Interviewer: The target is MJ0764, an uncharacterized protein from Methanocaldococcus jannaschii. The site is a patch of strands and loops beside its C-terminal stretch, and the binder is an antibody Fv, numbered sequentially along each chain.

Target sequence: MIEKVYEFKRDAKTKVVEKLVNTEHVQINHIVLPRGEQMPKHYSNSYVHLIIIKGEMTLTLEDQEPHNYKEGNIVYVPFNVKMLIQNINSDILEFFVVKAPHPKKLNAPEDPIKCE

Starting design: VH: QVQLVESGGGVVRPGRSLRLSCAASGFTFRLNRMNWVRQAPGKGLEWVAYIVGEFNIKYYRDSVKGRFTISRDDSKNTLYLQMNSLRTEDTAVYYCARATLVGDGDFPIGNIIDVWGLGTTVTVSS VL: DIVMTQSPLSLSVTPGEPASISCRSSQSLLDSNGYNLLDWYLQKPGHSPQLLIYLGSNRFSGVPDRFSGSGSGTEYTLKISRVEAEDVGVYYCMQHLTSRYTFGQGTKLEIK

Predicted complex (target, then binder):
């Protein structure tokens, strides 16, 4: 087949971290955070677009005050920006992390993302 | 082969301005955080400012905030420090310094200063 | 700002003997993930500074293995197992936990 299909977990009620696509051109990860959960604070290792499909993200970049973004938004985070993603205000936060190009193309460390 | 070359230092009177430049070569300049660090004669190292990425996110030590402006031109691979309202305590060698994103294994956890220029001397005296 | 305090400020060492330099911070340098955001630099006479140790204990590329870093939280140590003539200079610790970086005051290492 010319196309390649990637499936992701739907309707999750617990924390999910899925590395769906991992090519030299792009990484795409699927994240589900129940209320009170967060990702580790770290630096963006590529040019990042956060696609929020459910709930509300609380995003802290560098020394900025936290900002809240609801489902239906795409949030751009430039390369090498300190980033904290939290679910403070919603039952379930669900979003995709799109990184282009792959972090290795920028000589950057990869995130510790595990599929389980 | 990675090089940082500062220029624009000199002798000026208090209250005047200078603009420092740092020409970078041998790496993809736009991918690195860039710093200015200074050293007064016979004294230790003192961080001055750094600049992050394409949105010009900037941080300054308190004693220069409002007087100094860090900037970069990624199309010219050049870092700048505009120094206004200079004081005698600003007398120092000014180093341009590159920071590189590192991790423990693969996890991105910090930007470390890994390359320094030769420095340019700024003397502020009456 | 985080105050970085080095001791001793000056150190005279016989070649081939060990040396130890300490750095204390006014607050913990552990980030929220447990990493120590403390680096060590050497400035040789007449030269720009150079990175030796990053994130508490990692040797930078090209740094001899006689250099080691240890410690956590508020207390850090740089050790040289066998001092050589090329190790002469001023050693600095630096924190980058906060957005306003600070250096220690420096430790001058000399050969007897």
């Amino acid at each position: 087949m010319i196309e390649k299909v990637y499936e992701f977990k739907r309707d999750a009620k617990t924390k999910v971290v899925e590395k769906l696509v991992n090519t030299e051109h792009v990484q795409i990860n699927h994240i589900v955070l129940p209320r009170g959960e967060q990702m580790p604070k770290h630096y963006s290792n590529s040019y990042v677009h956060l696609i929020i499909i459910k709930g509300e993200m609380t995003l802290t970049l560098e020394d900025q005050e936290p900002h809240n973004y609801k489902e239906g938004n795409i949030v751009y985070v430039p390369f090498n920006v300190k980033m904290l993603i939290q679910n403070i205000n919603s039952d379930i936060l669900e979003f995709f992390v799109v990184k282009a190009p792959h972090p290795k193309k920028l000589n950057a460390p990869e995130d510790p993302i595990k599929c389980e | 082969q990675v090089q940082l070359v500062e220029s624009g230092g000199g002798v000026v009177r208090p209250g005047r301005s200078l603009r420092l430049s740092c020409a970078a070569s041998g790496f993809t300049f736009r991918l690195n955080r860039m710093n200015w660090v200074r050293q007064a004669p016979g004294k230790g190292l003192e961080w001055v400012a750094y600049i992050v990425g394409e949105f010009n996110i900037k941080y300054y030590r308190d004693s220069v905030k409002g007087r100094f402006t860090i900037s970069r031109d990624d199309s010219k691979n050049t870092l700048y420090l505009q120094m206004n309202s200079l004081r005698t305590e600003d007398t120092a060698v000014y180093y341009c310094a590159r920071a590189t994103l590192v991790g423990d294994g693969d996890f991105p956890i910090g930007n470390i200063i890994d390359v320094w220029g030769l420095g340019t001397t700024v003397t502020v005296s009456s | 700002d985080i105050v970085m305090t080095q001791s001793p400020l000056s150190l005279s060492v016989t070649p081939g003997e060990p040396a130890s330099i300490s750095c204390r911070s006014s607050q913990s340098l552990l980030d929220s993930n447990g990493y120590n955001l403390l680096d060590w630099y050497l400035q040789k006479p007449g030269h720009s500074p150079q990175l030796l140790i990053y994130l508490g204990s990692n040797r930078f590329s090209g740094v001899p293995d006689r250099f080691s870093g240890s410690g956590s939280g508020t207390e850090y140590t740089l050790k040289i197992s066998r001092v050589e003539a090329e190790d002469v200079g001023v050693y600095y610790c630096m924190q980058h936990l906060t957005s306003r970086y600070t250096f220690g005051q420096g430790t001058k290492l000399e050969i007897k």

How do the two meet?

Designer: The structures and outcomes here all come from a computational model, so they are plausible but unmeasured. At the start, heavy R33 forms a salt bridge with target E62 and rests against target Y43 and N80. The CDR-H3 loop lies over target P40, H42, Y43 and P109, while the light chain hydrogen-bonds to target D63 and the backbone of target K41.

Interviewer: What does heavy P108->F in CDR-H3 do?

Designer: It outperforms the starting design in silico and becomes the parent, on which further mutations are made. The proline sits against target P109, whereas the phenylalanine only grazes target P112. The pose shifts, and heavy D106 leaves target E110, giving up a backbone hydrogen bond but also separating two negative charges. That relief, or a backbone freed from proline's ring, may explain the gain.

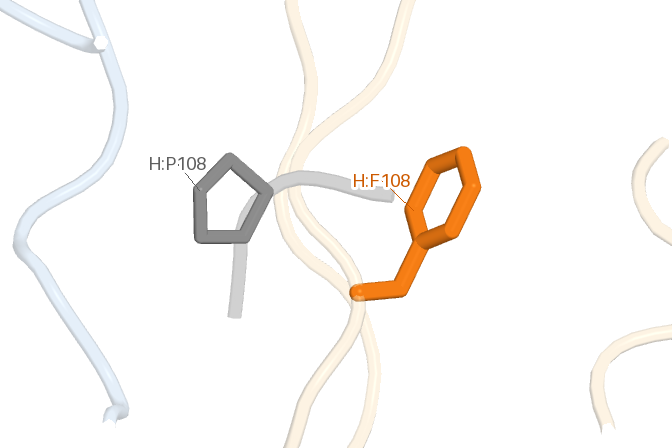
Heavy P108->F is shown with the old side chain in gray and the new in orange, with no target residue, blue in other close-ups, near enough to draw. Dashes in these pictures mark polar contacts in a single prediction; some don't hold up in repeat predictions, and the text doesn't count them.

Interviewer: And heavy N111->L, in the same loop?

Designer: It underperforms the parent in silico by a wide margin. The asparagine hydrogen-bonds to target N80. Leucine is similar in size but has no polar group, and it leans on target Y43 instead. Heavy R33 also loses its packing against target N80, and new contacts around CDR-H2 apparently cannot compensate.

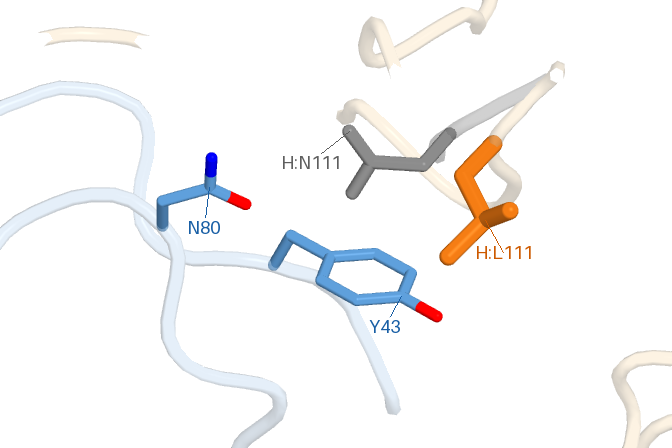
Heavy N111->L is shown with target Y43 and N80.

Interviewer: How about heavy F107->M?

Designer: The design is level with the parent in silico, so phenylalanine stays. In the parent the ring lies on target P40, and methionine reaches both that proline and target H42. A flexible hydrophobic side chain seems to cover this surface about as well as the ring.

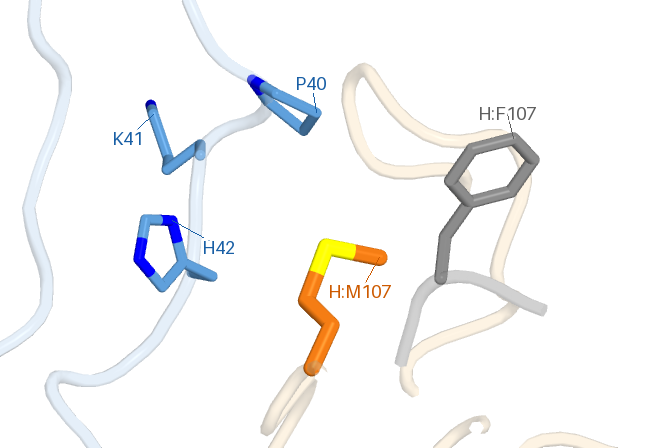
Heavy F107->M is shown with target P40, K41 and H42.

Interviewer: What happens with light S99->Y in CDR-L3?

Designer: In silico it underperforms, and serine is kept. Serine hydrogen-bonds to target D63, while tyrosine lies against target E62 and D63 and bonds to their backbone. Heavy Y59 switches from the backbone of target D63 to its side chain, and heavy L101 comes off target N80. The bulky ring may disturb its neighbors more than its own contacts repay.

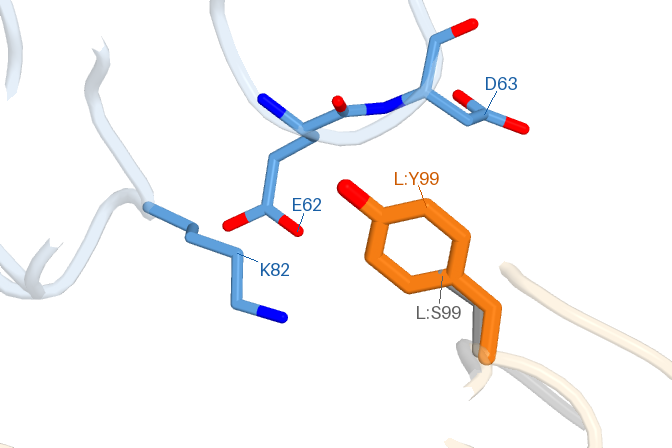
Light S99->Y is shown with target E62, D63 and K82.

Interviewer: What about heavy N111->T?

Designer: This design underperforms the parent in silico and is set aside. Like leucine, threonine trades the hydrogen bond to target N80 for contact with target Y43, and here the pose shifts. Polarity alone seems insufficient, so the bond probably depends on the reach and geometry of asparagine's amide.

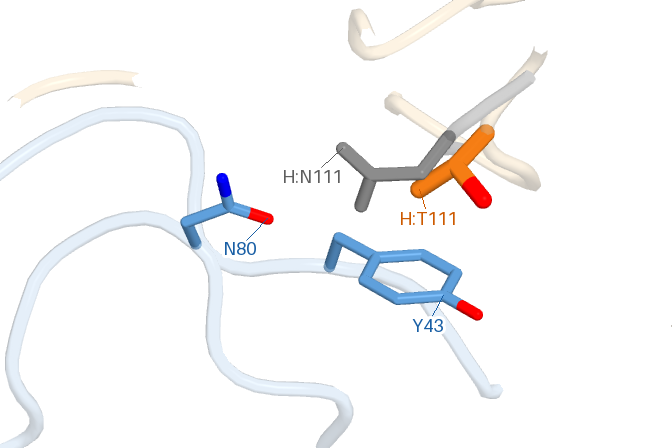
Heavy N111->T is shown with target Y43 and N80.

Interviewer: How does heavy G53->D/F107->Y/G110->A fare?

Designer: It slightly outperforms the parent in silico, and all three mutations carry forward. Heavy Y107 covers target H42 as well as target P40. Heavy position 53, in CDR-H2, has no stable target contact before or after, and heavy position 110 only brushes target Y43 either way. Elsewhere, light Y35 meets target C115, while heavy F55 leaves target Y76 and P78. Replacing glycines could stiffen the loops, but no single mutation can take the credit.

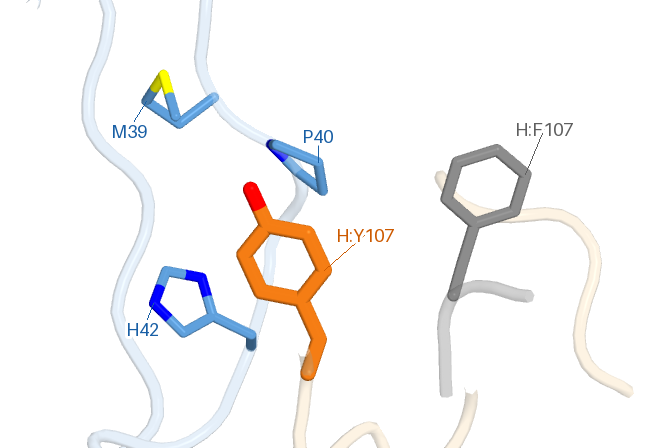
Heavy F107->Y is shown with target M39, P40 and H42.

Interviewer: And light Y54->Q, in the framework?

Designer: It roughly matches the parent in silico and is not adopted. The tyrosine rests on target I113 and hydrogen-bonds to the backbone of target K114, whereas glutamine makes no lasting contact. The pose shifts, and CDR-H3 exchanges some contacts with the target's tail for others, including backbone bonds from heavy G105. That rearrangement may offset the loss.

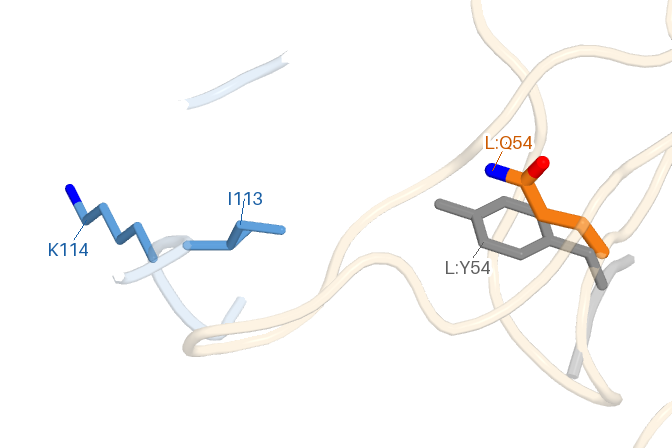
Light Y54->Q is shown with target I113 and K114.

Interviewer: What comes of heavy N32->H in CDR-H1?

Designer: It outperforms in silico and gives us a new parent. Asparagine only skims target N80 and P109, but histidine lies against target E110 and hydrogen-bonds to it. Its longer side chain plausibly brings a donor within reach of that carboxylate. The neighbors engage too: heavy L31 meets target E110, and heavy R30 bonds to the backbone of target L106.

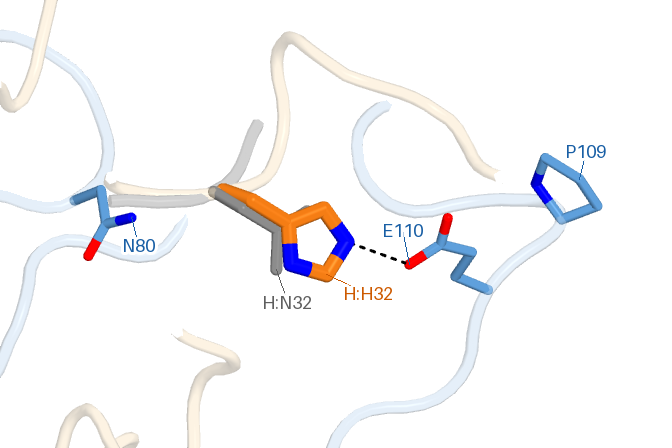
Heavy N32->H is shown with target N80, P109 and E110.

Interviewer: What does heavy F55->E do in CDR-H2?

Designer: It makes no real difference in silico, so the parent stands. Neither side chain holds a contact with the target, which may be why such a sharp change in chemistry is tolerated. Elsewhere, target D63 loses its hydrogen bond with light S99 and gains a salt bridge with light R100.

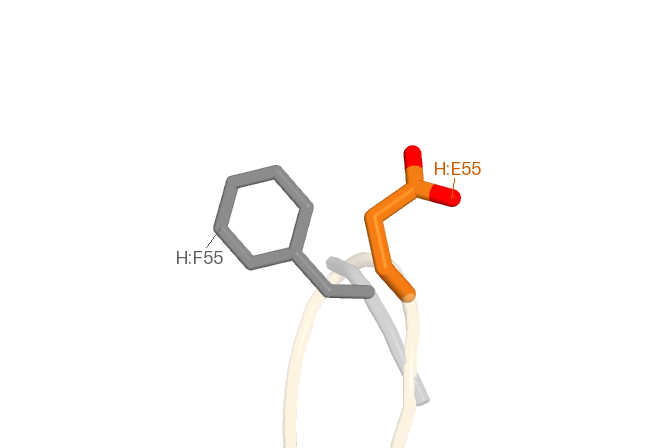
Heavy F55->E is shown with no target residue near enough to draw.

Interviewer: And heavy F108->L?

Designer: The two designs are about even in silico, and phenylalanine remains. In this parent, heavy F108 lies among target Y43, N45, N107 and P112, and its backbone bonds to that of target Y43. Leucine keeps the backbone bond and the contact with target N45. The ring's broader packing therefore looks dispensable, perhaps helped by heavy T100 picking up target P112.

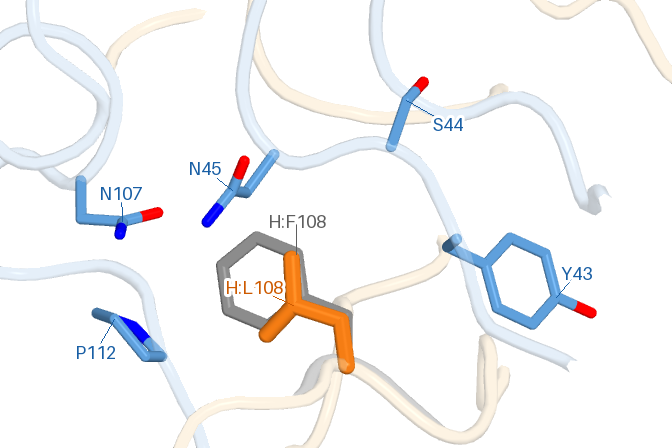
Heavy F108->L is shown with target Y43, S44, N45, N107 and P112.

Interviewer: How about light S32->Q in CDR-L1?

Designer: It performs much like the parent in silico and is not kept. Serine is in marginal contact with target K41. Glutamine extends toward target Q38 and L84 as well, but just as faintly, so the extra length seems to find no firm partner.

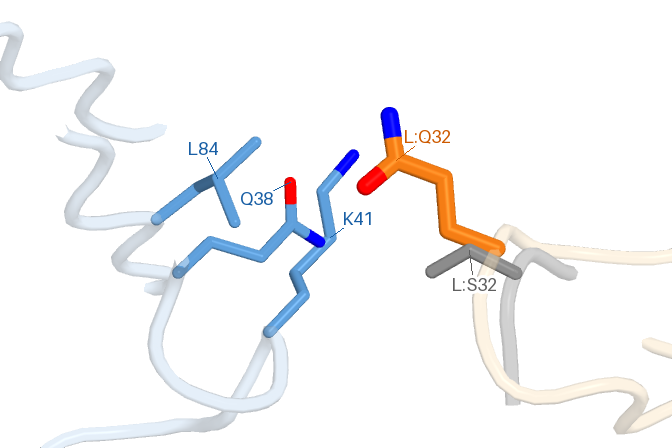
Light S32->Q is shown with target Q38, K41 and L84.

Interviewer: What happens with heavy H32->S?

Designer: The design underperforms in silico, so histidine stays. Serine loses both the hydrogen bond and the packing with target E110, and only grazes target N80. Heavy R30 and L31 also lose their hold on target L106, N107 and E110. Like asparagine, serine can donate a hydrogen bond but appears too short to deliver it here.

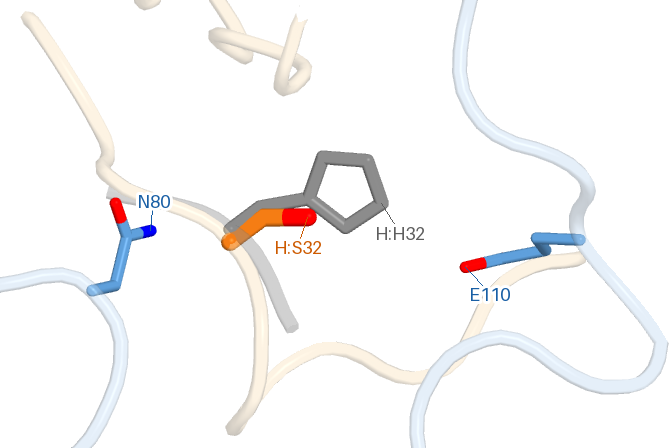
Heavy H32->S is shown with target N80 and E110.

Interviewer: How does heavy T28->Y/H32->N/V52->K fare?

Designer: It greatly underperforms the parent in silico, and none of it carries forward. Heavy T28 and H32 both hold target E110, while their replacements have no settled contact. In CDR-H2, valine rests on target N80. Lysine keeps that contact, adds target V81 and bonds to the backbone of target F79. The pose also shifts. Releasing target E110 is a likely contributor, consistent with the other variants at heavy position 32, but the shares of the three mutations cannot be separated.

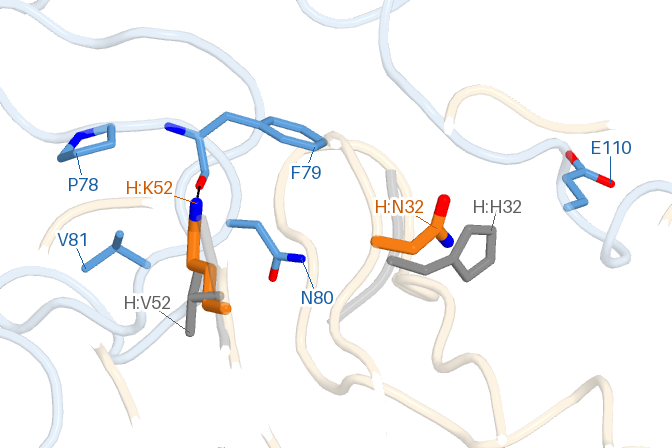
Heavy V52->K/H32->N is shown with target P78, F79, N80, V81 and E110.

Interviewer: And light N33->D in CDR-L1?

Designer: In silico it is on a par with the parent, which stays. Both side chains hydrogen-bond to the backbone of target K41. Light D31 gains a salt bridge with that lysine, while heavy V102 loses contact with target C115. Similar shape and a preserved bond may explain the tolerance.

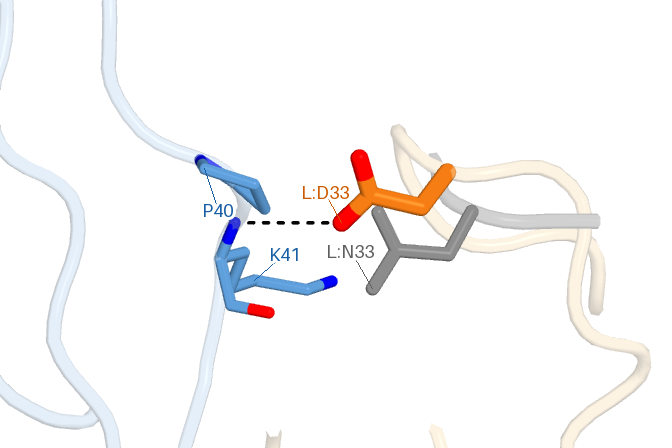
Light N33->D is shown with target P40 and K41.

Interviewer: Which design comes out best overall?

Designer: The one carrying heavy N32->H/G53->D/F107->Y/P108->F/G110->A, with the light chain unchanged. It far outperforms the starting design in silico, and its interface is predicted with confidence.

Its sequence: VH: QVQLVESGGGVVRPGRSLRLSCAASGFTFRLHRMNWVRQAPGKGLEWVAYIVDEFNIKYYRDSVKGRFTISRDDSKNTLYLQMNSLRTEDTAVYYCARATLVGDGDYFIANIIDVWGLGTTVTVSS VL: DIVMTQSPLSLSVTPGEPASISCRSSQSLLDSNGYNLLDWYLQKPGHSPQLLIYLGSNRFSGVPDRFSGSGSGTEYTLKISRVEAEDVGVYYCMQHLTSRYTFGQGTKLEIK

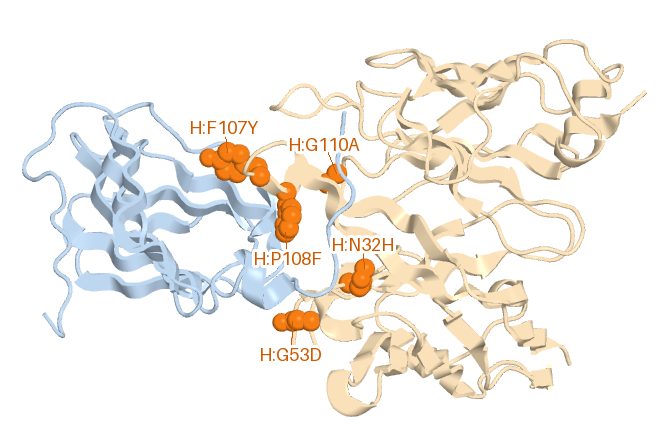
The whole final complex is shown with the target in pale blue, the binder in pale orange and the side chains that differ from the start as orange spheres.

Interviewer: So what does this target want from a binder?

Designer: The predictions favor two well-placed polar side chains: asparagine at heavy 111 for target N80, and histidine at heavy 32 for target E110. They favor phenylalanine over proline at heavy 108, where leucine does about as well, and an aromatic residue or methionine at heavy 107, over target P40 and H42.

In the modelled interface, heavy R33 also pairs with target E62, and heavy T100 through D104 run along target I113 and C115 with packing and backbone hydrogen bonds, though no design varies those positions. Heavy 55 and light 32, 33 and 54 tolerate the mutations tried.

The predictions argue against leucine or threonine at heavy 111, shorter side chains at heavy 32, and tyrosine in place of the small serine at light 99. Added contacts do not reliably improve predicted binding, especially when they cost the hydrogen bonds to target N80 or E110.